An aspartate on a helix sat at the center of the site we will look at, on an ArsR family transcriptional regulator. The binder was an antibody Fv. Every structure here, and every verdict on binding, came from computation rather than measurement.

Here is the target: MSRTLATIECAPASSAQLMSAAEAELLANLLKALADPVRLRLLRLVAESPGTTACGCHLPAALGISQPTLSHHLKKLIDAGLLIREQRGRWAHYRLASTSLDPVQGLLDTCR

And here is the starting antibody: VH: QVQLQQSGPRLVRPSQTLSLTCAISGDSITSDFVSWSWIRQSPSRGLEWLGRTLLNDEWDNDYAVSVKSRITVNPDTSRNQFTLQLNSVTPEDTALYYCARFDQDTHAFGIWGQGTLVTVSS VL: QSALTQPASVSGSPGQSITISCTGTSSIGGYLRFVSWYQQHPDKAPKVLLYEVSKRPSGVSSRFSGSKSGNTASLTISGLQAEDQADYHCSSRLFGNLVVFGGGTKLTVL

H: and L: mark the heavy and light chains, each numbered sequentially, and residues without a prefix are the target's. Our aspartate, Asp79, shared its helix with His72, Lys75 and Ile78, which faced the heavy chain. The light chain reached toward Leu26 and Pro103. Each trial was built on and compared with the working design, the best so far.

## Trial 1: H:D60W

Put simply, H:D60W was predicted to make this binder stick far less tightly. H:Asp60, in CDR-H2, had no lasting contact with the target, and the variant could not be placed reliably. Tryptophan may have been too bulky, but no contacts showed that.

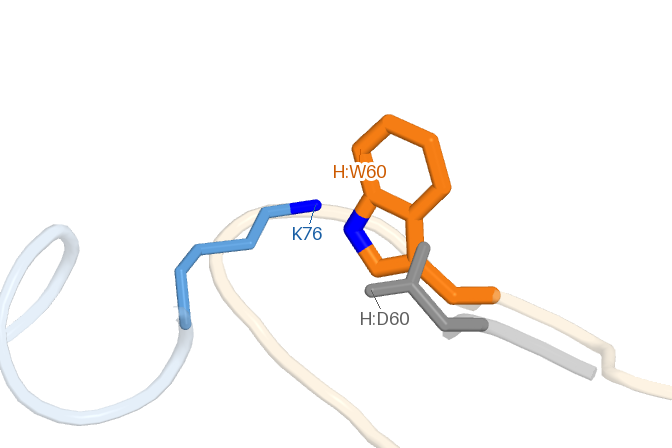
H:D60W near Lys76, with the old side chain gray, the new one orange and the target blue. Throughout, dashed lines are the polar contacts of just the one model drawn; some don't hold up in repeat predictions, and the text doesn't count them.

## Trial 2: H:Q104F

With H:Q104F, computed association was strongly favored over the working design. In CDR-H3, glutamine had touched Ile78 and hydrogen-bonded to Asp79. Phenylalanine gave up that bond but lay against Lys75, Ile78 and Asp79, probably burying more of the helix's nonpolar surface. H:Asn56 also gained hydrogen bonds to His72. The substitution was kept.

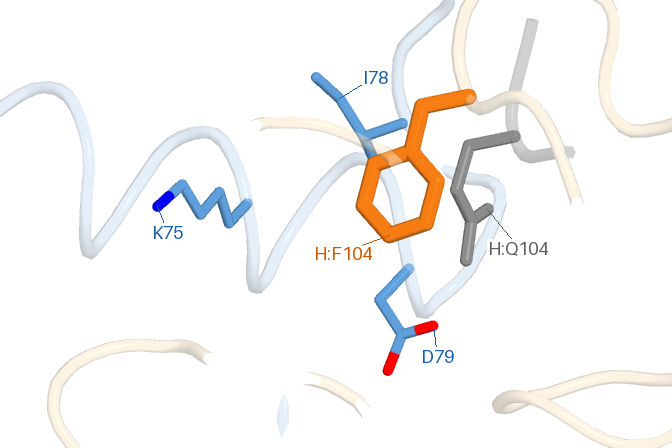
H:Q104F with Lys75, Ile78 and Asp79.

## Trial 3: H:D32Y, H:F33L, L:G29K, L:N97R

With H:D32Y, H:F33L, L:G29K and L:N97R, modeled association deteriorated sharply. In CDR-H1, tyrosine lost the salt bridge to Lys75, and leucine no longer reached that lysine. The bridge from H:Asp105 to Arg85 went too. New contacts from L:Lys29 to Asp102 and L:Arg97 to Asp79 apparently did not compensate, though no single substitution could be blamed.

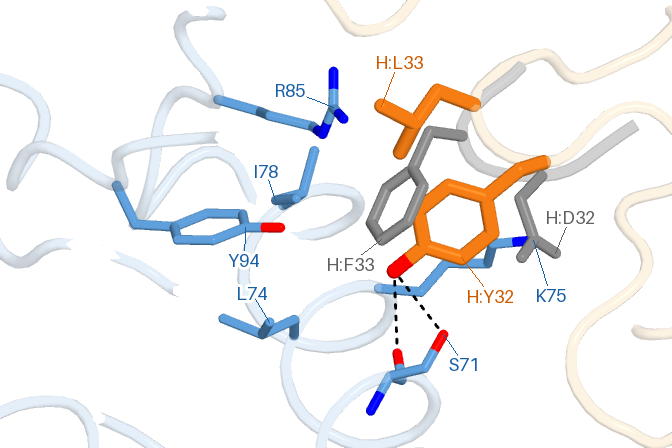
H:F33L and H:D32Y around Lys75, Ile78 and Arg85.

## Trial 4: H:L54K

H:L54K greatly weakened predicted binding. Like leucine, this CDR-H2 lysine rested against Asp79, but despite their opposite charges it formed no salt bridge. Nearby, H:Asn56 lost its hold on His72, suggesting that the charge unsettled the loop.

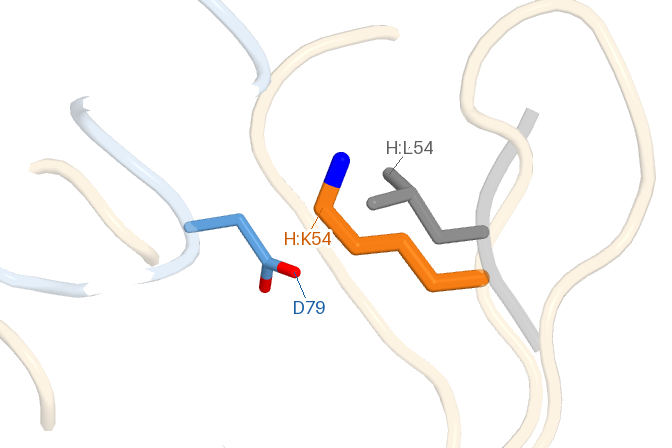
H:L54K beside Asp79.

## Trial 5: H:N56D

When H:N56D was modeled, the complex was destabilized. Aspartate gained salt bridges to Lys75 and Lys76 but lost asparagine's hydrogen bond to the His72 backbone, and H:Asp57 lost its own bond to His72. An amide can donate a hydrogen bond where a carboxylate cannot, which may have mattered more than charge.

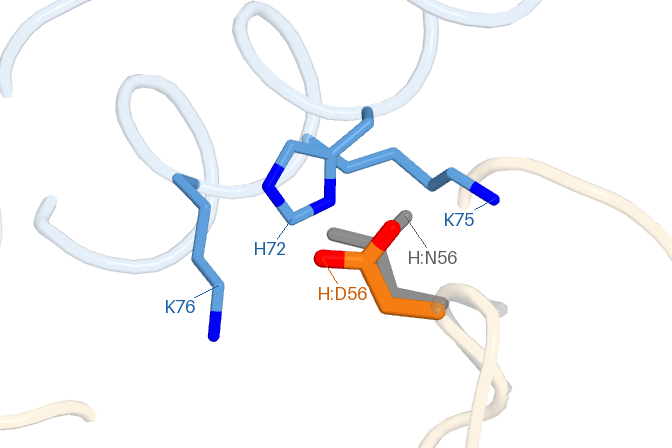
H:N56D with His72, Lys75 and Lys76.

## Trial 6: H:D32S, L:F34Y, L:F95L, L:N97I

In short, H:D32S, L:F34Y, L:F95L and L:N97I gave a much looser predicted grip. Serine forfeited the Lys75 salt bridge, L:Tyr34 added a hydrogen bond to the Gly81 backbone, and L:Ile97 only grazed the target. L:Leu95 left Leu30, Ser100 and Pro103 for Ala22, Leu26 and Asn29. The missing bridge, shared with trial 3, was a plausible cause, but was not isolated.

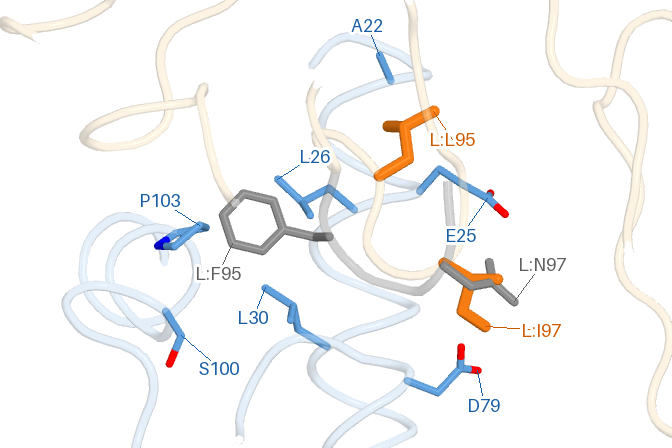
L:F95L and L:N97I among Ala22, Leu26, Asp79 and Pro103.

## Trial 7: H:F33Y

For the binder carrying H:F33Y, computed association was disfavored relative to the working design. Either ring lay against Lys75, Ile78 and Arg85, and L:Asn97 even gained a hydrogen bond to Asp79. The contacts did not explain the hydroxyl's cost.

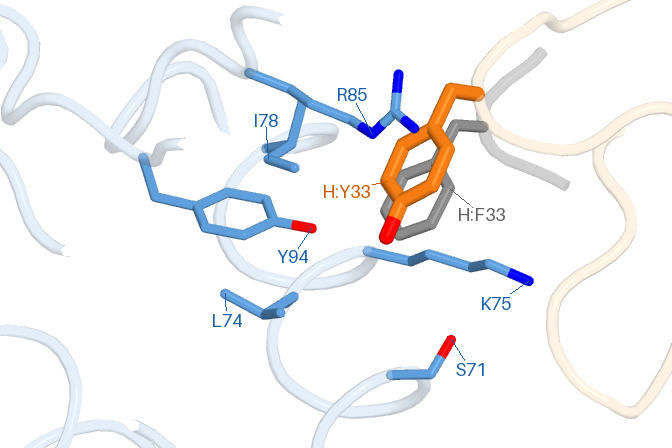
H:F33Y with Lys75, Ile78 and Arg85.

## Trial 8: L:F95G

With L:F95G, predicted association improved. The CDR-L3 phenylalanine had covered Leu30, Ser100 and Pro103, whereas glycine hydrogen-bonded through its backbone to Asn29. Meanwhile L:Tyr31 and L:Arg33 settled onto Leu26, so removing the ring perhaps let the light chain seat itself better. This became the working design.

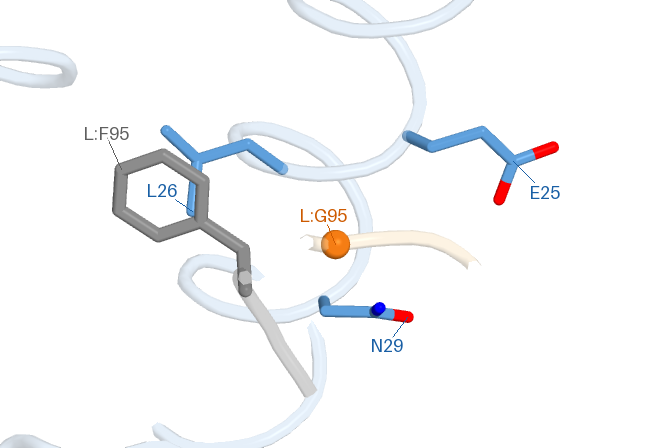
L:F95G near Glu25, Leu26 and Asn29, with the old binder laid onto the new pose.

## Trial 9: L:L98F

L:L98F left predicted binding about unchanged. This CDR-L3 leucine had only brushed Asp79, and phenylalanine found no consistent partner, so presumably little was at stake. Leucine stayed.

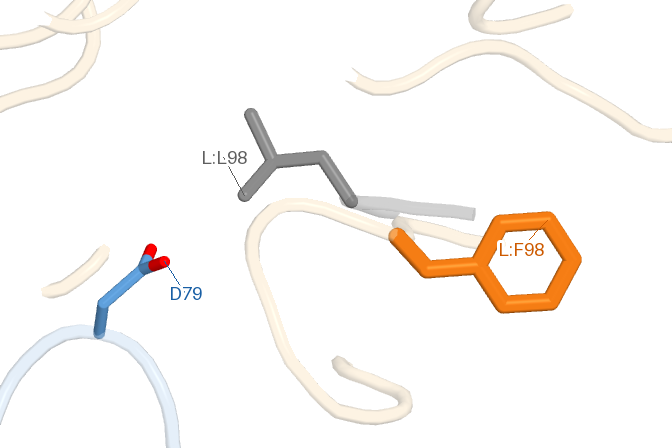
L:L98F near Asp79.

## Trial 10: L:Y31F

Modeling L:Y31F gave a less stable complex. The CDR-L1 ring still met Leu26 and Pro103 but lost Glu23, and L:Arg33 slipped off Leu26. The hydroxyl may have helped position the loop at the polar edge of this hydrophobic patch.

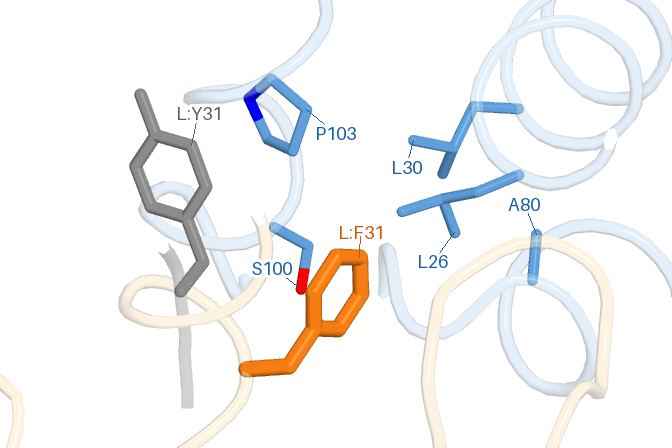
L:Y31F near Leu26 and Pro103, with the old binder laid onto the new pose.

## Trial 11: L:L98K

Simply put, L:L98K was predicted to make the binder stick less tightly. Unlike leucine, lysine reached Leu26 and formed a salt bridge with Glu25. But L:Tyr31 and L:Arg33 both left Leu26, and the arginine lost its bond to the Ala80 backbone. The new contacts apparently displaced more useful ones.

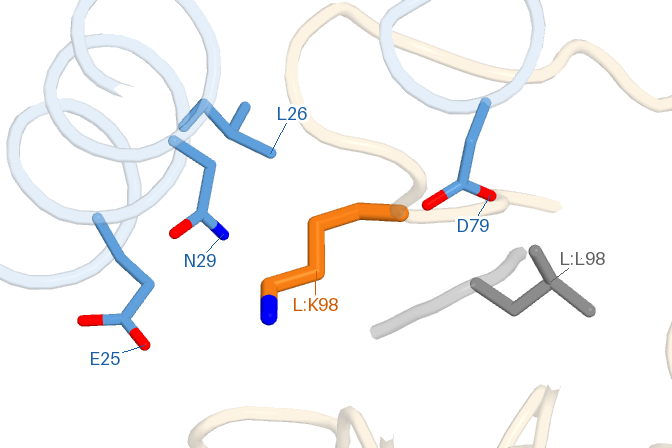
L:L98K with Glu25, Leu26, Asn29 and Asp79.

## Trial 12: H:D105E

For the H:D105E variant, computed association was on par with the working design. The longer CDR-H3 side chain traded the Arg85 salt bridge for glancing contacts from Ile84 to Gln87, suggesting that this bridge was dispensable. Aspartate stayed.

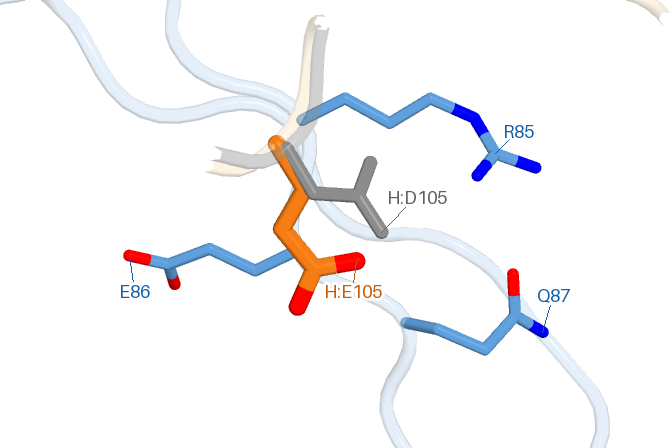
H:D105E beside Arg85, Glu86 and Gln87.

## Trial 13: H:L55Y, H:D60I, L:R33I, L:R93Y

With H:L55Y, H:D60I, L:R33I and L:R93Y, modeled association improved. L:Tyr93 kept arginine's hydrogen bond to the Asp79 backbone, and also bonded to and leaned on the side chain. L:Ile33 exchanged Leu26 and Ala80 for Ser100. H:Tyr55 had no stable contact, and H:Ile60 merely skimmed Lys76. Elsewhere, H:His107 bonded to the Ile78 backbone and L:Asn97 to Glu25. Fuller engagement of Asp79 may have helped, but the credit belonged to the group, and all four were carried forward.

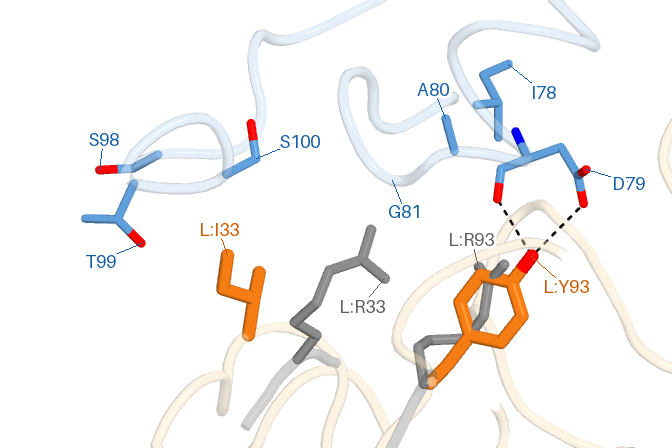
L:R33I and L:R93Y around Asp79, Ala80 and Ser100.

## Trial 14: L:G96A

L:G96A made essentially no difference to predicted binding. Both residues sat at the fringe of Asn29 and Asp79, where a methyl group seemed neither to clash nor to help. Glycine stayed in CDR-L3.

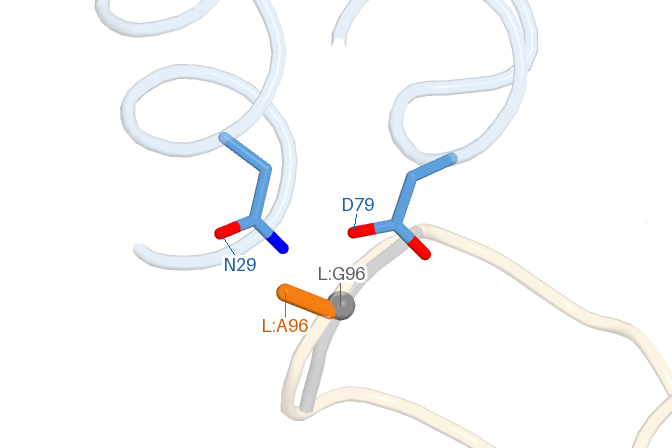
L:G96A near Asn29 and Asp79.

## Trial 15: H:F33E, H:N56Y, H:D105E, L:Y31K

When H:F33E, H:N56Y, H:D105E and L:Y31K were modeled, the complex was severely destabilized. No dependable pose emerged. Charges replaced the rings that had covered Ile78 and Leu26, and the amide holding His72 was gone. Any of these could have hurt, whereas H:D105E alone had been neutral.

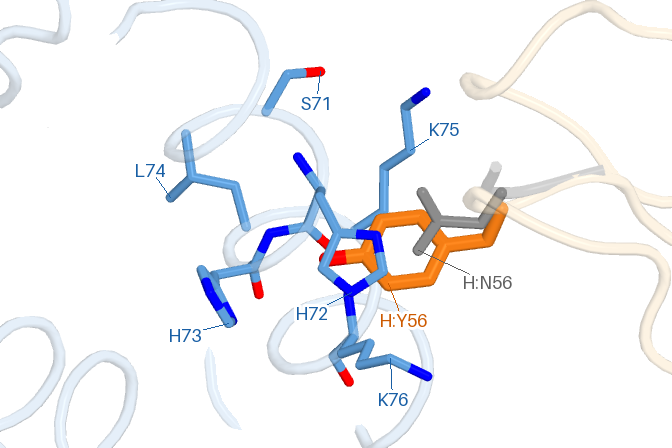
H:N56Y near His72, Lys75 and Lys76, with the variant laid onto the earlier design's pose.

## What the target favored

The best design came from trial 13 and was predicted to bind far better than the start. It carried H:L55Y, H:D60I, H:Q104F, L:R33I, L:R93Y and L:F95G.

Here is its sequence: VH: QVQLQQSGPRLVRPSQTLSLTCAISGDSITSDFVSWSWIRQSPSRGLEWLGRTLYNDEWINDYAVSVKSRITVNPDTSRNQFTLQLNSVTPEDTALYYCARFDFDTHAFGIWGQGTLVTVSS VL: QSALTQPASVSGSPGQSITISCTGTSSIGGYLIFVSWYQQHPDKAPKVLLYEVSKRPSGVSSRFSGSKSGNTASLTISGLQAEDQADYHCSSYLGGNLVVFGGGTKLTVL

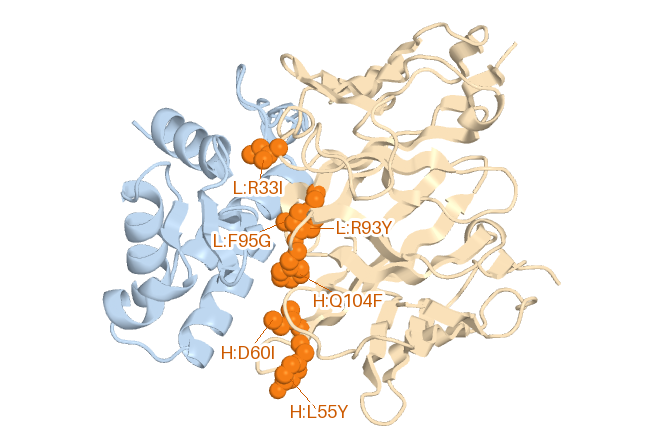
The final complex, with the target pale blue, the binder pale orange and side chains that differ from the start as orange spheres.

So what should we take away? The predictions favored H:Phe33 and H:Phe104 as nonpolar rings over Lys75 and Ile78, surrounded by polar partners: H:Asp32 for Lys75, the neutral amide of H:Asn56 for His72, and H:Arg52 and L:Tyr93 for Asp79. On the other patch, they favored L:Tyr31, hydroxyl included, over Leu26 and Pro103, and glycine at L:95.

They disfavored tryptophan at H:60, a hydroxyl at H:33, and new charges at H:54, H:56 or L:98. Even a new salt bridge was a poor predicted trade when existing contacts with His72 or Leu26 were lost along the way.